# Side-chain substitutions in a minibinder against a Bacteroidales virulence protein

Target, a virulence protein from Bacteroidales: MSRGIITISETDAVTMPTAPVWMMQFEIADLFGVFSCNVRKAIRAIYKNNELNEADTMRYIRQPDGISYDVYNLELVIAIAFRICSKESALFRRFIINEISTTKRETPVTLFVSCGRSNNRWYS

Starting minibinder, 63 residues: GLYIFDFNFNGVPVRFVSENKKDIEKVKSALEAFAKGEFIEKDPEQRRMYKQIVIKLFKILFQ

The site combined an exposed strand edge with a largely hydrophobic helical surface. The binder's second strand paired with target V109 to V113, while its second helix lay against target I78, F82, I100 and W122, bordered by the target's charged E51, E75 and R83.

All structures and changes in binding were computed, not measured. Each trial was built on, and compared with, the best design so far, termed the parent.

## Trial 1

Following K to M at position 51 and Q to R at position 52, predicted affinity increased. In the second helix, K51 had paired with target E51 but lay near the positive target R83. M51 rested against target A79 and F82, plausibly relieving repulsion, while R52 stayed against target W122 and binder R47 took up a salt bridge to target E51. Both substitutions were carried forward, their contributions unresolved.

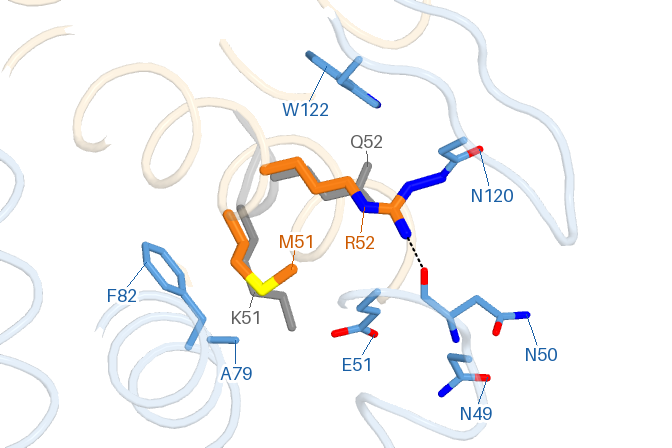
Substitutions K51M and Q52R near target E51, A79, F82 and W122, with old side chains gray, new ones orange and target residues blue. Here and below, any dashes link polar atoms that lie close in one sampled model; the text goes by what most predictions agree on, which may be fewer bonds.

## Trial 2

R to H at position 52 with V to M at position 54 yielded a binder predicted to grip less firmly than the parent. H52 only grazed target E51, giving up arginine's contacts with target N50, N120 and W122, while M54 touched target F82 as valine had. Histidine's shorter reach may have contributed.

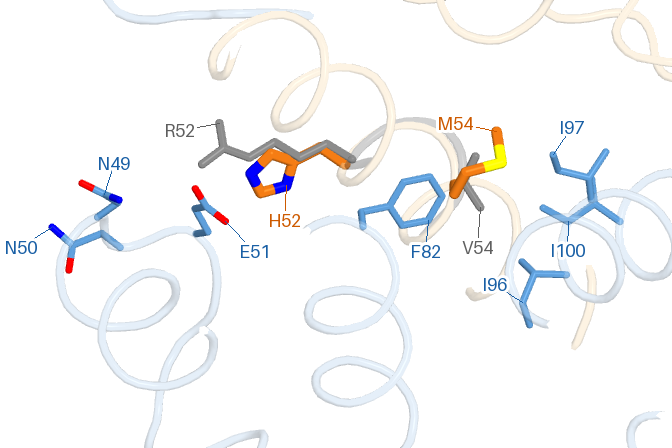
Substitutions R52H and V54M near target N50, E51 and F82.

## Trial 3

Carrying Y to F at position 50 and R to Q at position 52, the binder roughly matched the parent in modelled binding. F50 kept the second helix's contacts with target F82 and I97, suggesting that the hydroxyl was dispensable, and Q52 still lay against target W122. The parent was retained.

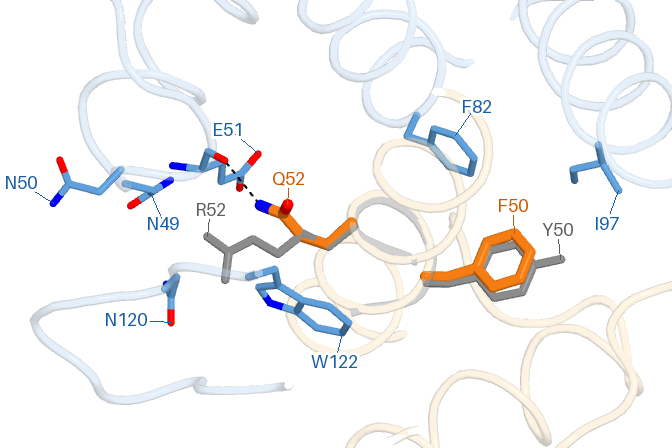
Substitutions Y50F and R52Q near target F82, I97 and W122.

## Trial 4

With P to I at position 13, F to L at position 16 and I to R at position 55, predicted binding fell sharply. No reliable complex emerged. In the parent, strand residues P13 and F16 had touched target P108 and L111 respectively, and helical I55 had met target E75 and I78. Charge at a packed position may have been costly, but no substitution was isolated.

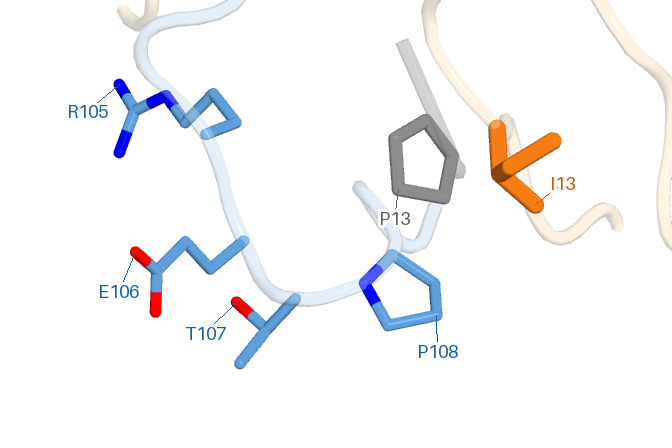
Substitution P13I near target R105 to P108.

## Trial 5

Changing R to M at position 47 and M to Y at position 51 seemed to hurt computed binding. In the second helix, M47 stayed against target F82 and R83 but forfeited the salt bridge to target E51. Y51 hydrogen-bonded to that glutamate, apparently without offsetting the lost charge pair or its own bulk.

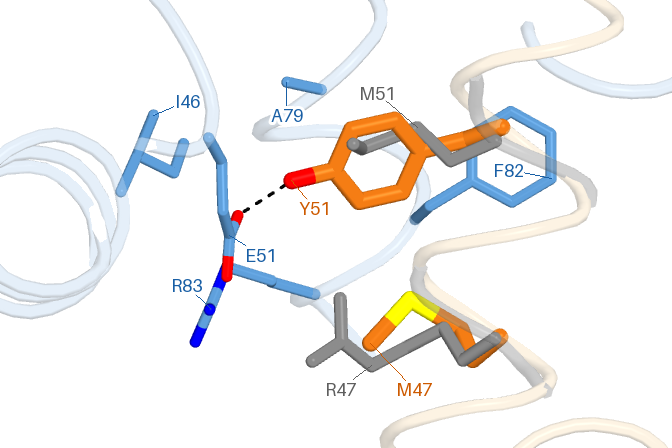
Substitutions R47M and M51Y near target E51, F82 and R83.

## Trial 6

In simulations, the variant with R to Y at position 15 and I to Q at position 53 bound far less favorably than the parent. Its placement was uncertain. R15 had paired through its backbone with target V109 and L111, and I53 had rested on target W122, where a polar amide was perhaps a poor replacement.

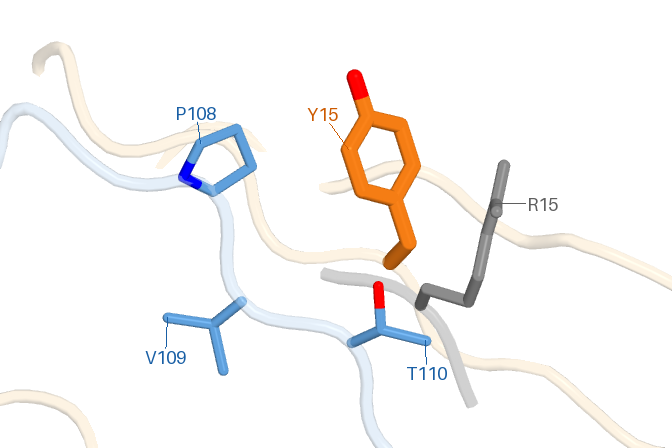
Substitution R15Y near target P108, V109 and T110.

## Trial 7

Following V to I at position 54, predicted affinity decreased greatly. Isoleucine kept valine's contact with target F82 and reached target I100, but contacts elsewhere with target R93, L111 and S124 disappeared. The extra methylene may have displaced the second helix from a close fit.

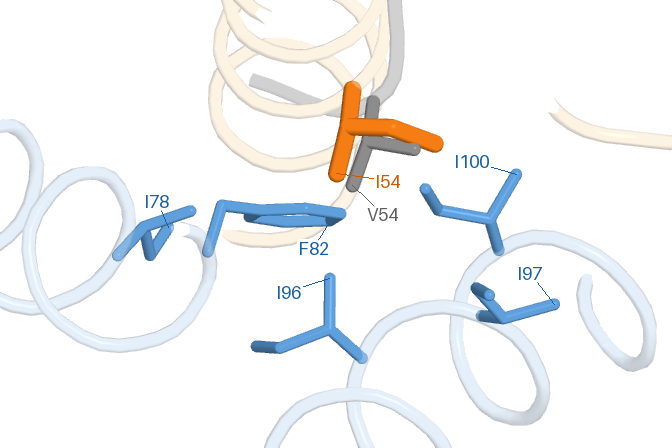
Substitution V54I near target I78, F82 and I100.

## Trial 8

M to R at position 51 yielded a binder expected to hold the target far less firmly. No dependable binding mode was found. Methionine had covered target A79 and F82, so arginine probably brought an unwelcome positive charge to a nonpolar patch beside target R83.

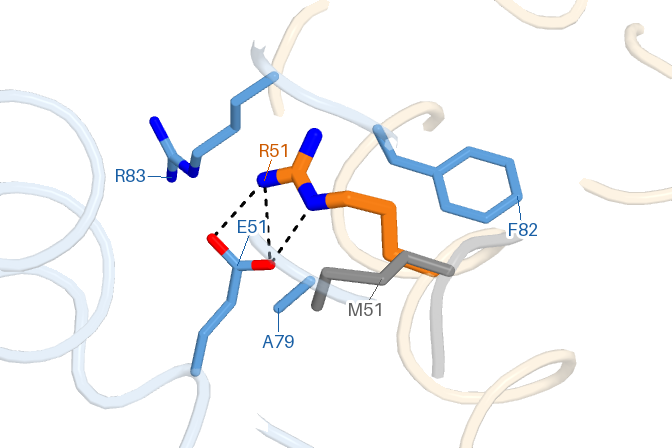
Substitution M51R near target A79, F82 and R83.

## Trial 9

Carrying P to I at position 13, V to L at position 27 and E to K at position 38, the binder formed a much weaker predicted interaction. It could not be positioned reliably. P13 had touched target P108, first-helix V27 had touched target V113, and loop residue E38 had lacked a steady partner. Isoleucine at position 13 also featured in trial 4, making it a suspect without establishing a cause.

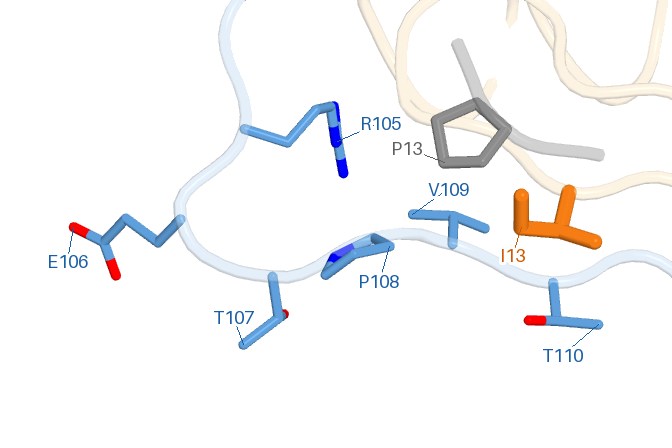
Substitution P13I near target P108, V109 and T110.

## Trial 10

With R to N at position 47 and M to E at position 51, computed binding stayed about level. N47 exchanged the salt bridge for a hydrogen bond to the backbone of target F82. Binder E51 still lay against target A79 and F82, despite the like charge of target E51, possibly because target R83 compensated. The parent was kept.

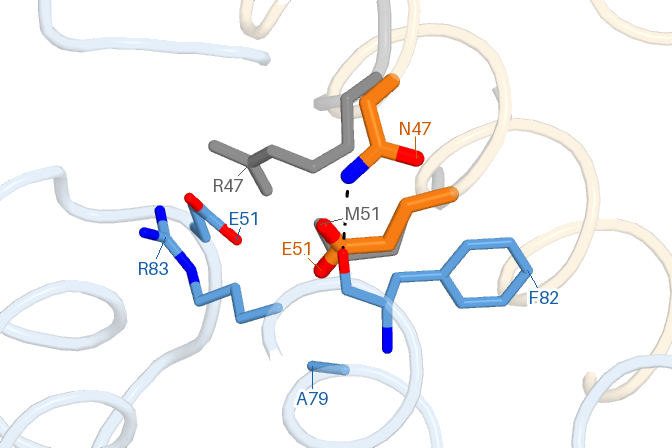
Substitutions R47N and M51E near target E51, F82 and R83.

## Trial 11

Changing R to F at position 15 and V to M at position 17 appeared to hurt predicted binding severely. Both strand residues kept their backbone pairing and added contact with target T110, while the salt bridge from binder R47 to target E51 was lost. These contacts did not readily explain so large a decline.

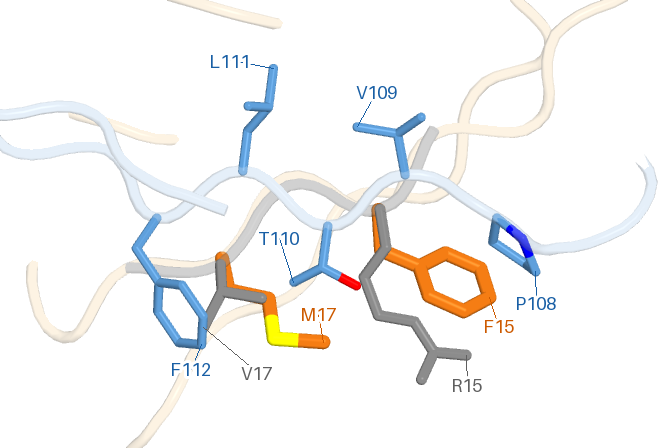
Substitutions R15F and V17M along target P108 to F112.

## Trial 12

In simulations, the variant with D to Q at position 23 and Y to W at position 50 bound much less favorably. No trustworthy arrangement resulted. First-helix D23 had hydrogen-bonded to the backbone of target C115, and Y50 had fitted against target F82 and I97. Either larger side chain could have disturbed that geometry.

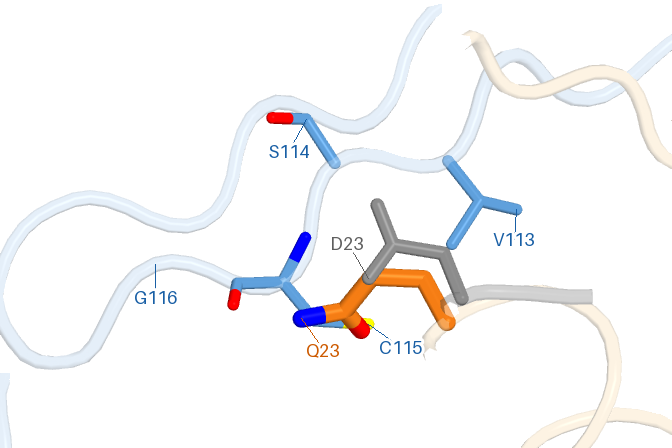
Substitution D23Q, overlaid on the parent's pose, near target V113 to G116.

## Trial 13

Carrying F to Y at position 58, the binder formed a stronger predicted interaction than the parent. Late in the second helix, the ring kept its neighbours, target L74, I96, E99 and I100, while contacts appeared elsewhere with target S101, L111 and C115. A hydroxyl may have suited a hydrophobic pocket edged by glutamate, although the unchanged local contacts left this unproven. The variant became the parent.

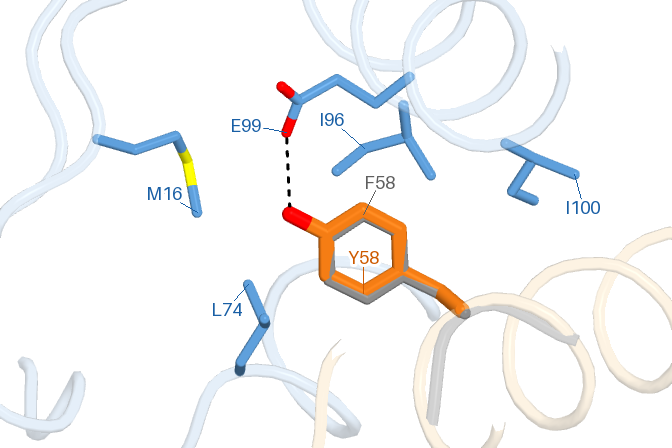
Substitution F58Y near target L74, I96, E99 and I100.

## Trial 14

With N to M at position 10, I to M at position 40 and K to E at position 56, predicted binding went up. In the loops, M10 lost a hydrogen bond to target S101 but reached target I97, and M40 met target F82 and R93 where isoleucine had made no lasting contact. Helical E56 stayed against target L111 and W122 without lysine's hydrogen bond. Broader nonpolar coverage may have helped, and all three were carried forward.

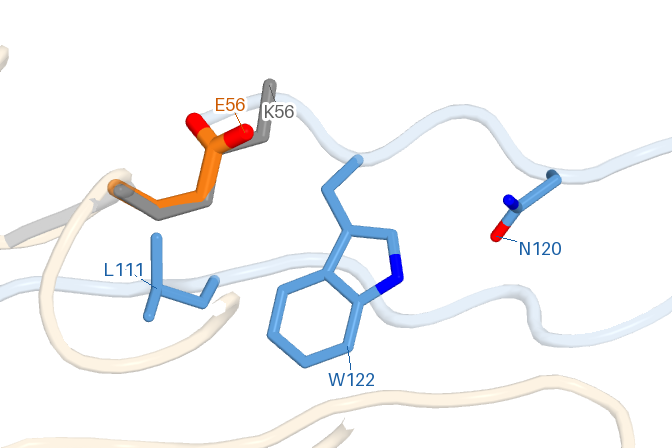
Substitution K56E near target L111, N120 and W122.

## Trial 15

Changing M to P at position 10 and Y to F at position 50 seemed to help modelled binding. P10 kept only the contact with target S101, but neighbouring G11 gained backbone hydrogen bonds to target T103, K104 and R105. F50 remained against target F82 and I97. Proline may have shaped the loop for pairing, though it was not tested alone. Both substitutions entered the parent.

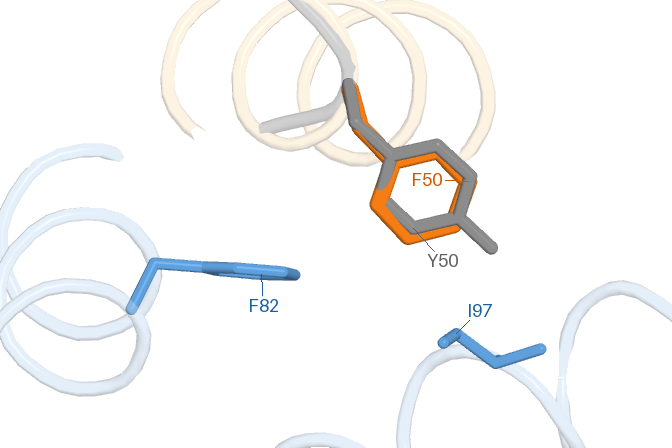
Substitution Y50F near target F82 and I97.

## Trial 16

In simulations, the variant with E to D at position 25 and R to A at position 48 bound about as favorably as the parent. First-helix position 25 had no persistent target contact in either form. A48 still touched target E51, and losing the salt bridge there was perhaps balanced by relief of repulsion from target R83. Neither substitution was adopted.

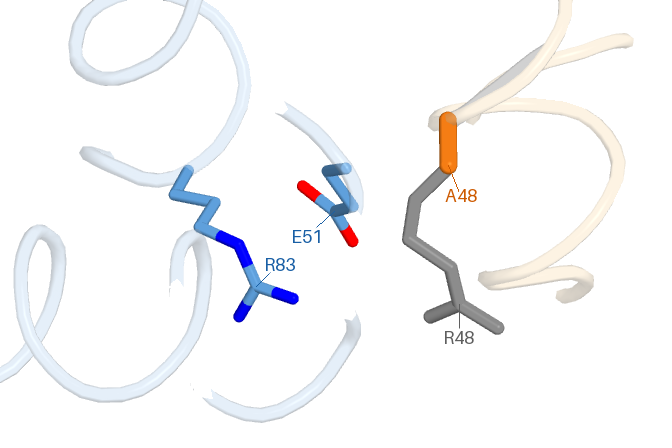
Substitution R48A near target E51 and R83.

## The final design and the target's preferences

The best design came from trial 15 and was predicted to bind far better than the start. It carried P10, M40, F50, M51, R52, E56 and Y58.

Final sequence: GLYIFDFNFPGVPVRFVSENKKDIEKVKSALEAFAKGEFMEKDPEQRRMFMRIVIELYKILFQ

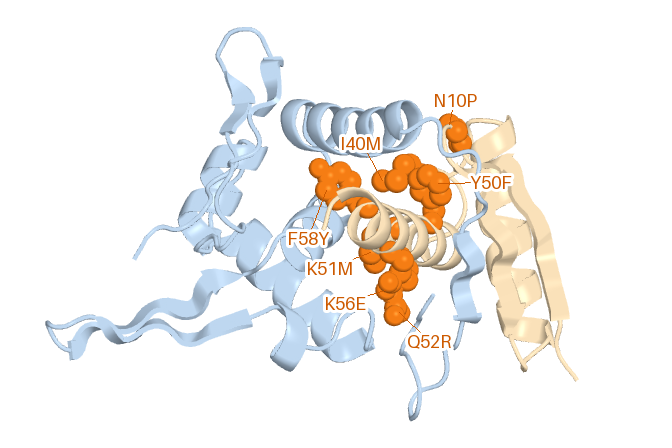
The final complex, with the target pale blue, the binder pale orange and side chains differing from the start as orange spheres.

The predictions favored backbone pairing of binder positions 13, 15 and 17 with target V109 to V113, extended by a proline-glycine loop at positions 10 and 11. Around target F82 they favored methionine at binder positions 40 and 51 and phenylalanine or tyrosine at 50. Target W122 was best served by arginine or glutamine at binder position 52, beside hydrophobic I53. Binder I55 covered target I78, K59 paired with target E75, and tyrosine was preferred at 58, where it ultimately hydrogen-bonded to target E99.

The clearest choices to avoid were arginine at position 51 and isoleucine in place of valine at 54, each heavily penalized alone. With less certainty, the predictions also disfavored bulkier residues at strand positions 13, 15 and 17, and polar replacements at 53 and 55.